# Designing a minibinder against an F5/8 type C domain-containing protein

The target was an F5/8 type C domain-containing protein.

Target sequence: MLRKQIIPASTRAGAAGERRPPDFKDVPAIATVLVTSESPEHPVDHLFDGQDGPGGTRWIASVDGAQELILAFDAPQTIREVRLESEEPHRSRTQVITLSLSRDGGNAYREILRQEFNFSSPGTTVQRETWSIPAEGATHLRLVIEPDKGGLACRATLTSLAIR

Starting binder sequence: MKALKGRVMRELTAEEIEELLKEGKELKKLFESFIVYEYKGKYYIYNKLYNKAYEISEKVARALGV

Structure prediction before any mutation:
Amino acid sequence: MLRKQIIPASTRAGAAGERRPPDFKDVPAIATVLVTSESPEHPVDHLFDGQDGPGGTRWIASVDGAQELILAFDAPQTIREVRLESEEPHRSRTQVITLSLSRDGGNAYREILRQEFNFSSPGTTVQRETWSIPAEGATHLRLVIEPDKGGLACRATLTSLAIR
Amino acid sequence: MKALKGRVMRELTAEEIEELLKEGKELKKLFESFIVYEYKGKYYIYNKLYNKAYEISEKVARALGV
Repeated sequence: MLRKQIIPASTRAGAAGERRPPDFKDVPAIATVLVTSESPEHPVDHLFDGQDGPGGTRWIASVDGAQELILAFDAPQTIREVRLESEEPHRSRTQVITLSLSRDGGNAYREILRQEFNFSSPGTTVQRETWSIPAEGATHLRLVIEPDKGGLACRATLTSLAIR
Repeated sequence: MKALKGRVMRELTAEEIEELLKEGKELKKLFESFIVYEYKGKYYIYNKLYNKAYEISEKVARALGV
């Protein structure tokens, strides 16, 4: 069951230093994280450092076009919730993120969701989505990030990926 | 390419990649972009997007589902 959470900007805690609930997974400690590219000043580590919200630290791809991120868990995980955040302060674009899970060691993946993140600078520059994704025995999580649905030559970006 | 939990052991040269793709044993495809190889008792991950390859530890290879 997927649940979308929409948080009005006037009531969000993230503007004052967003924090994850304490039961979110410490992904770098429990998984191998692969990403197809990263800019030197915007490495994939930034997805997991807790620096979210407007101006949070980001992963930014080092090339234009679609990117893939893989989490390979050291042991099977029970997943309840996934949260994603992206920021685009300078342009209008629609980033598309597809999330898939494997329960069999990465041999077969089941697509869980496909989410469009619409940015319209200066109006909408940060988007956060939270989904309830009850899964047992997850061995791998995969993201495919298309930086723009319409084919604009640009870099994929993410501010955070949180899993509980 | 980054294996966040484990260190990237060593980046392969172009000649080493050519040899790996010709002589290495493909162990597993990870999505569209990554292939895990074994060659001469060591493990490697190949990134097709960039044509780059790296030596990885056995522990990392097993975590990737090999």

All structures and binding effects described here were computed rather than measured, so however reasonable they seem, they remain predictions.

## Round 1: N47K and L49M

Binder strand residue N47 became lysine, and loop residue L49 became methionine. The starting design had no reliable placement on the target, so neither had known contacts. Predicted affinity decreased. The variant also lacked a dependable pose, leaving no structural explanation, and the starting design remained the running best.

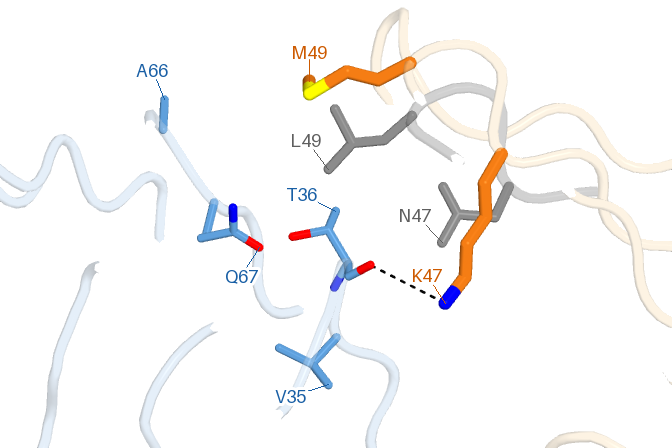
N47K and L49M with target V35, T36, A66 and Q67, showing old side chains in gray, new ones in orange and target residues in blue. Throughout, dashed lines are the polar contacts of just the one model drawn; the text goes by what most predictions agree on, which may be fewer bonds.

## Round 2: I45D and N47T

Two residues of one binder strand, both without established contacts, were replaced: I45 by aspartate and N47 by threonine. The pair lowered predicted affinity and was dropped. The binding position stayed uncertain. Aspartate generally suits strands poorly, but its effect could not be separated from the threonine's.

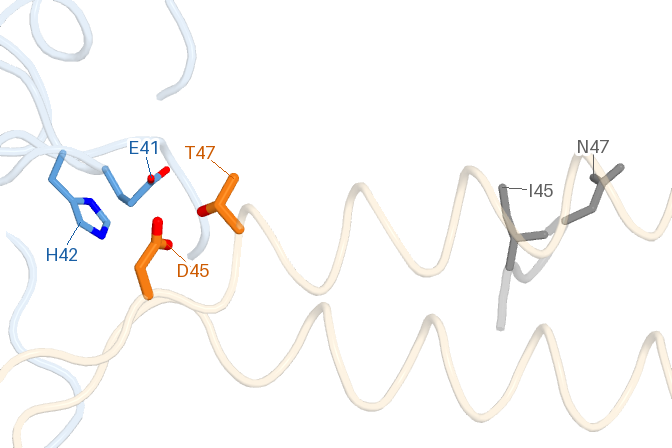
I45D and N47T with target E41 and H42, the old binder laid onto the new pose.

## Round 3: A63E

A63, in the binder's second helix and with no known target partner, became a negatively charged glutamate. Predicted affinity fell, and alanine was retained. No trustworthy pose emerged to show whether size, charge or something else was responsible.

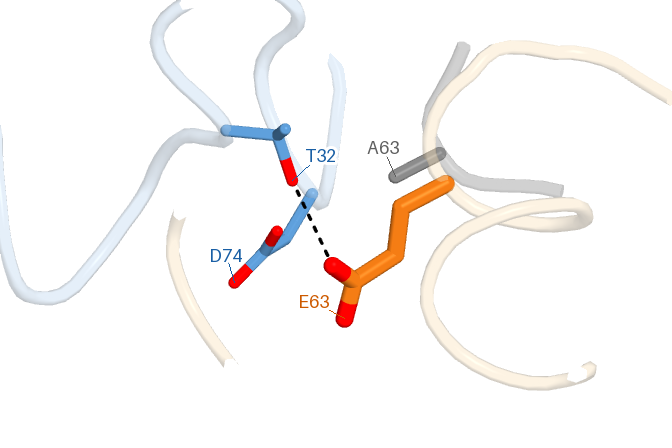
A63E with target T32 and D74.

## Round 4: K5P and L64E

Proline replaced K5 in the binder's N-terminal loop, and glutamate replaced L64 in the second helix. Neither original residue had assignable contacts. A decrease in predicted affinity left the running best unchanged. Proline restricts the backbone and glutamate puts charge in place of a hydrophobic group, but with the complex still unresolved, neither could be singled out.

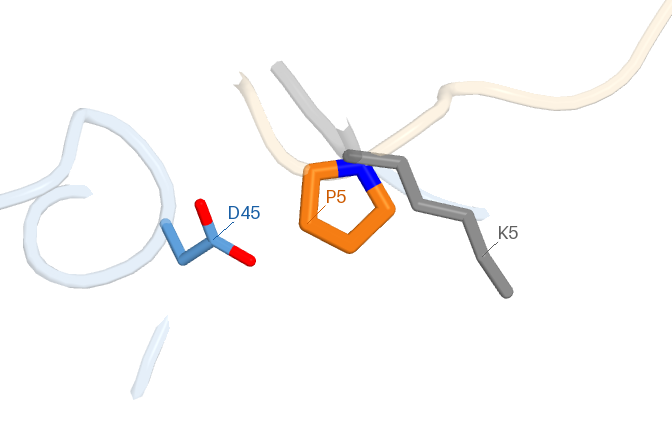
K5P with target D45, the old binder laid onto the new pose.

## Round 5: L49K

Binder loop residue L49, still without defined contacts, was changed to lysine. Predicted affinity increased, and this variant became the running best.

The binder now had a credible pose, in which K49 lay against target T36 and hydrogen-bonded to the backbone of target A66. Lysine combines a hydrocarbon stem that can pack with a tip that donates hydrogen bonds, and that combination probably suited this site. Neither leucine nor the methionine of round 1 offers such a tip.

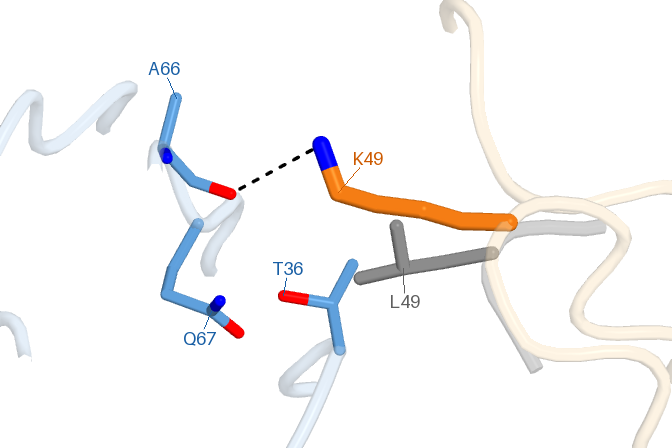
L49K with target T36, A66 and Q67.

## Round 6: E32F

Phenylalanine replaced binder loop residue E32, which sat close to the like charge of target E68. Predicted affinity went down, so glutamate stayed. The variant could no longer be placed reliably. Removing an apparent repulsion was therefore not enough; perhaps a bulky aromatic ring was a poor fit for this polar spot.

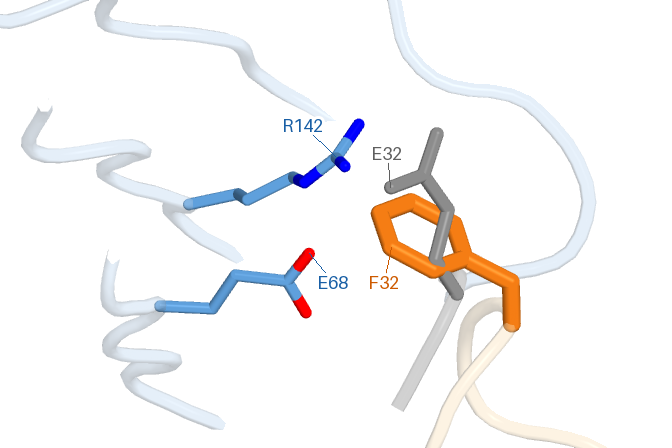
E32F with target E68 and R142.

## Round 7: K5L

Binder K5 became leucine. In the running best, the lysine rested against target P28 and hydrogen-bonded to the backbone of target P28 and A31. The substitution reduced predicted affinity and was discarded. The pose became uncertain, plausibly because a leucine side chain cannot donate hydrogen bonds to backbone carbonyls.

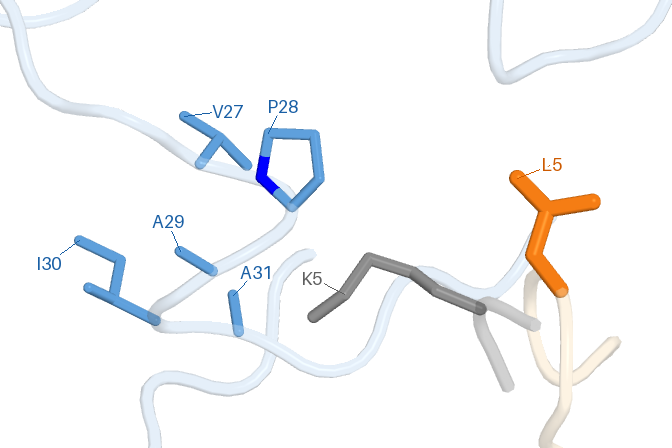
K5L with target V27, P28, A29, I30 and A31, the variant laid onto the earlier design's pose.

## Round 8: S33P

Binder loop residue S33, which hydrogen-bonded to target E68, was exchanged for proline. Predicted affinity decreased sharply, and serine was kept. No dependable pose remained. Proline has neither a hydroxyl nor a backbone NH to offer a carboxylate, and its ring may also have distorted the loop.

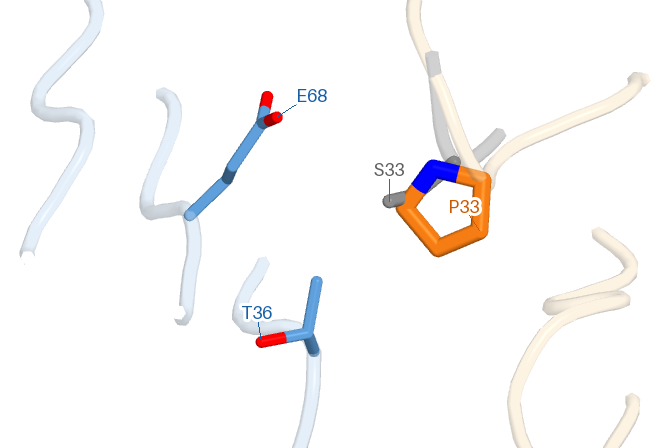
S33P with target T36 and E68.

## Round 9: K2L and G65P

Leucine replaced binder K2, which packed against target V44 and D45 and formed a salt bridge with D45. Proline replaced G65, a binder loop residue that only grazed target G105 and H140. Together they decreased predicted affinity and were set aside. The binding position was again unclear. Losing a polar partner for target D45 could have mattered, as could stiffening the binder's C-terminus.

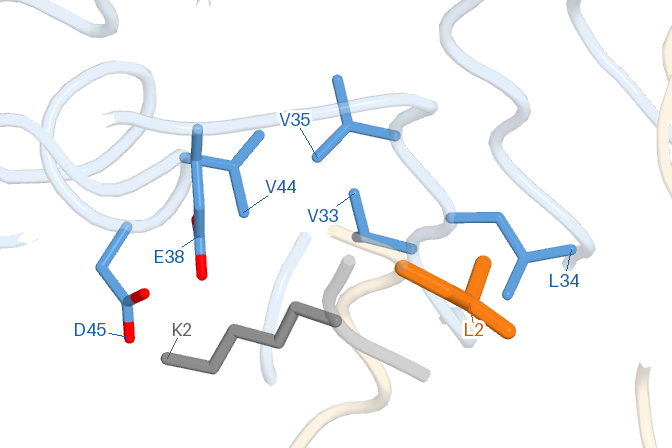
K2L with target V33, L34, V35, E38, V44 and D45, the variant laid onto the earlier design's pose.

## Round 10: K5I

Binder K5, with its backbone partners at target P28 and A31, was changed to isoleucine. Predicted affinity dropped, and the running best stood. This variant had no reliable pose either. Proline, leucine and isoleucine all lack lysine's donor group, which suggests that polar contact mattered here at this stage, although proline was never tried alone.

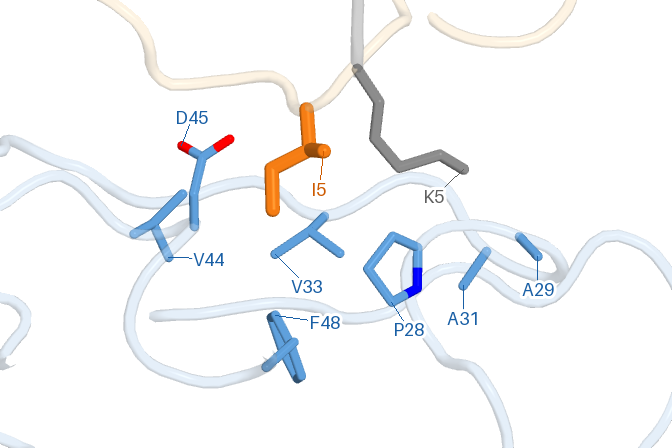
K5I with target P28, A29, A31, V33, V44, D45 and F48.

## Round 11: K2S and A63S

Serine replaced both binder K2, the salt-bridge partner of target D45, and binder A63, which lightly brushed target T32, A72, F73, D74 and H140. Predicted affinity rose, and both substitutions were carried forward.

S2 sat against target D45 and hydrogen-bonded to it through both side chain and backbone, while S63 kept the same faint contacts as alanine. The pose shifted: binder R7 gained packing against target A31 and hydrogen bonds to the backbone of target A29 and A31, and binder K5 no longer packed against target P28. The salt bridge was thus dispensable. Serine may have served as a compact polar partner for D45, which the leucine of round 9 could not be, but neither serine was tested alone.

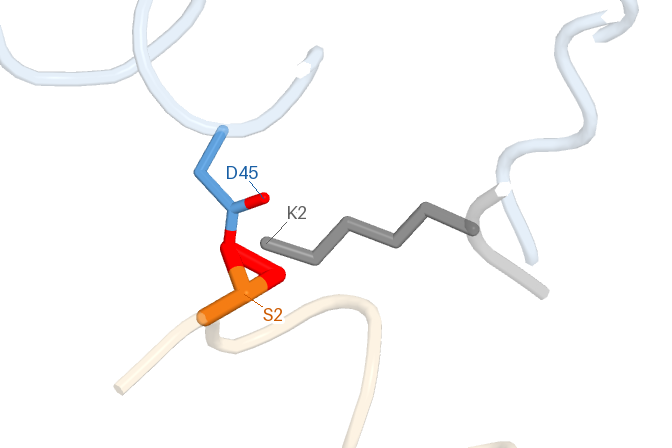
K2S with target D45, the old binder laid onto the new pose.

## Round 12: K29L and L30V

Neighboring binder strand residues were changed, K29 to leucine and L30 to valine. K29 had no consistent target contact, and L30 only skimmed target L34 and I70. The result was a large decrease in predicted affinity, and the pair was rejected. The binder lost its defined pose. Such sparse contacts do not explain so large an effect, though these residues might have supported the binder's own structure.

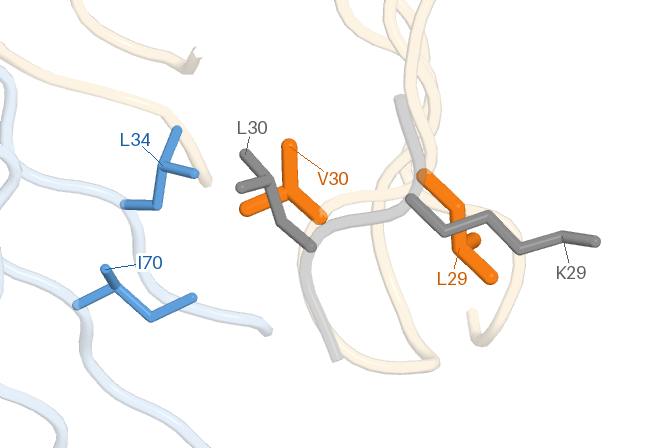
L30V and K29L with target L34 and I70.

## Round 13: V60T

V60, in the binder's second helix, packed against target T32 and was replaced by the similarly shaped threonine. Predicted affinity was essentially unchanged, so the running best kept valine.

T60 preserved the packing, suggesting that shape mattered more here than polarity. Elsewhere, binder K28 gained a hydrogen bond to the backbone of target G105, and binder S63 gained one to target D74, without an evident net benefit.

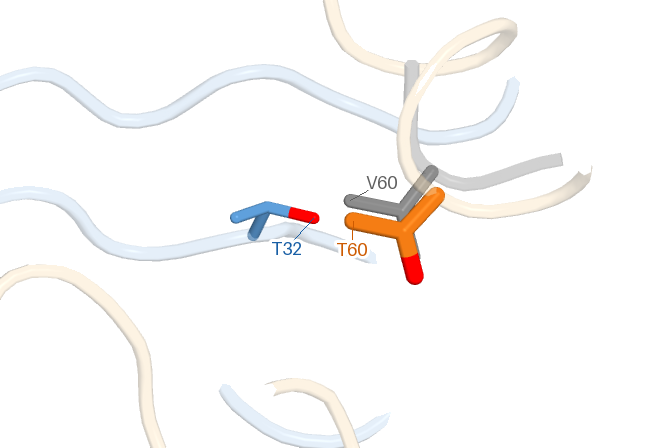
V60T with target T32.

## Round 14: F34M

Methionine replaced binder strand residue F34, whose ring lay against target L34, V35, T36 and I70. Predicted affinity fell steeply, and phenylalanine was retained. The variant had no convincing placement. Methionine is also hydrophobic, so this largely nonpolar patch probably depended on the breadth and rigidity of the ring.

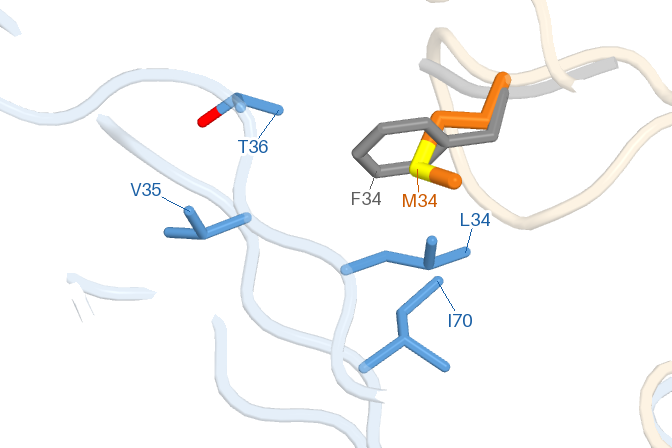
F34M with target L34, V35, T36 and I70, the variant laid onto the earlier design's pose.

## Round 15: K28S

Binder strand residue K28, which packed against target G106 and hydrogen-bonded to target N107, was shortened to serine. This greatly decreased predicted affinity and was not kept. The pose was no longer reliable. Serine can form hydrogen bonds, but it probably lacked the reach to engage this target loop.

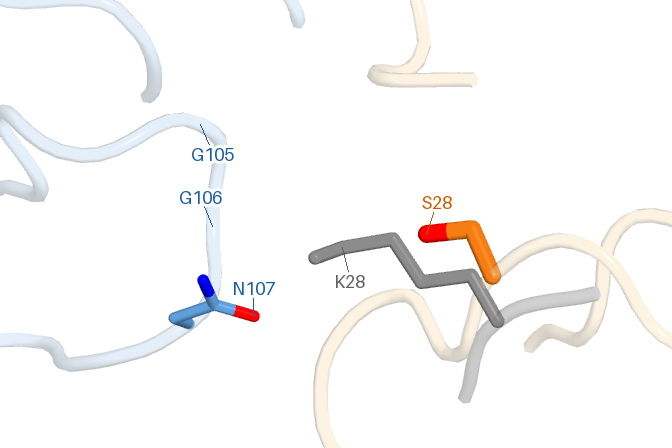
K28S with target G105, G106 and N107.

## Round 16: A3I and I45V

Isoleucine replaced A3 in the binder's N-terminal loop, where it packed against target P28. Valine replaced binder I45, which packed against target L34. An increase in predicted affinity made this the running best.

I3 now lay against target T32 and L34, and V45 maintained the contact with L34. The binder's N-terminus also gained backbone-to-backbone hydrogen bonds, from S2 to target V35 and from L4 to target V33, while the backbone of binder M1 bonded to target E38. Isoleucine favors an extended backbone and may have helped this segment pair with the target strand, although the two substitutions were not separated.

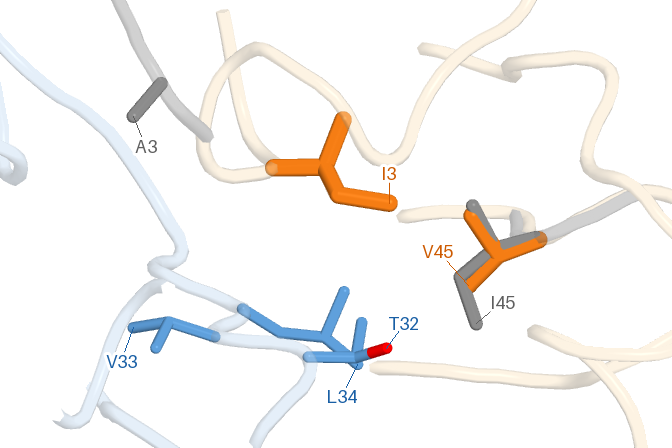
A3I and I45V with target T32, V33 and L34, the old binder laid onto the new pose.

## Round 17: G6H

Binder loop residue G6, which had no persistent contact with the target, became histidine. Predicted affinity increased, and the substitution was adopted. H6 packed against target P28 and hydrogen-bonded to its backbone. The imidazole ring likely helped by providing both a flat surface for the proline and a polar group for its carbonyl.

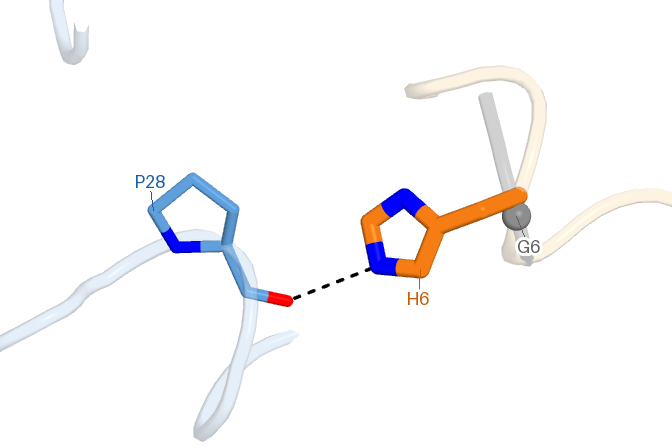
G6H with target P28.

## Round 18: L4M and F31G

Methionine replaced binder L4, which packed against target P28, V33, V44 and D45 and paired its backbone with V33. Glycine replaced binder loop residue F31, which rested against target I70, Y109, H140 and R142. The pair raised predicted affinity and was kept.

M4 preserved leucine's contacts and also reached target F48. G31 made only glancing contact with target E68, I70, Y109 and R142, and binder V45 lost its packing against target L34. Methionine's longer, flexible side chain may have filled its pocket better, or glycine may have relaxed the loop. Either could have offset the lost packing, and neither was isolated.

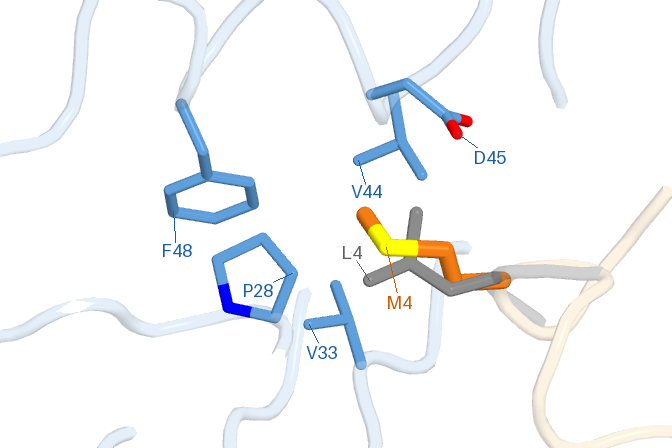
L4M with target P28, V33, V44, D45 and F48.

## The resulting design

The round 18 design was the best overall, with a confidently modelled interface and far higher predicted affinity than the start. It carried K2S, A3I, L4M, G6H, F31G, I45V, L49K and A63S.

Final binder sequence: MSIMKHRVMRELTAEEIEELLKEGKELKKLGESFIVYEYKGKYYVYNKKYNKAYEISEKVARSLGV

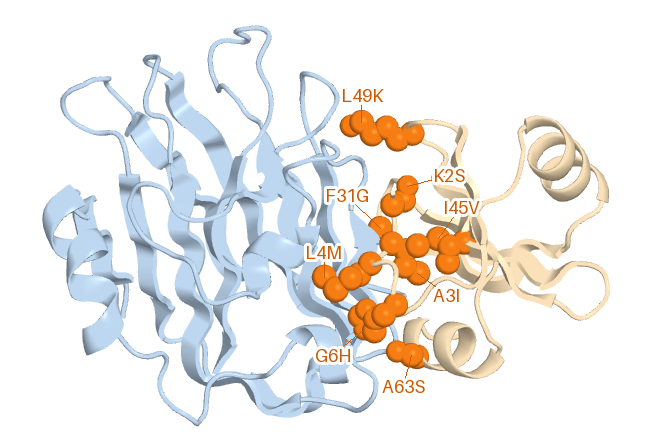
The whole final complex, with the target in pale blue, the binder in pale orange and side chains that differ from the start as orange spheres.

## What this target wants from a binder

The predictions favored a binder that covered the target strand around T32 to V35. Binder S2 and M4 paired their backbones with target V35 and V33, and the long, nonpolar M4 side chain reached toward target V44 and F48. Binder I3, F34, V60 and L64 supplied hydrophobic packing around target T32 and L34. Position 34 appeared to need its aromatic ring, whereas position 60 tolerated a polar residue of similar shape.

Around this center, the models favored hydrogen-bonding side chains with the right reach. Binder H6 engaged target P28, and R7 bonded to the backbone of target A29 and A31 while forming a salt bridge with target D74. Long lysines at binder positions 28 and 49 reached target N107 and the A66 backbone, respectively, and small serines at 33 and 63 met target E68 and D74. Binder N47 and Y50 added hydrogen bonds to the target's T36 backbone and Q67.

The predictions argued against leucine or isoleucine at binder position 5, phenylalanine at 32, proline at 33, methionine at 34, serine at 28, glutamate at 63, and K29L combined with L30V. Overall, they favored close nonpolar packing along the target strand, bordered by hydrogen-bond donors facing its backbone carbonyls and acidic side chains.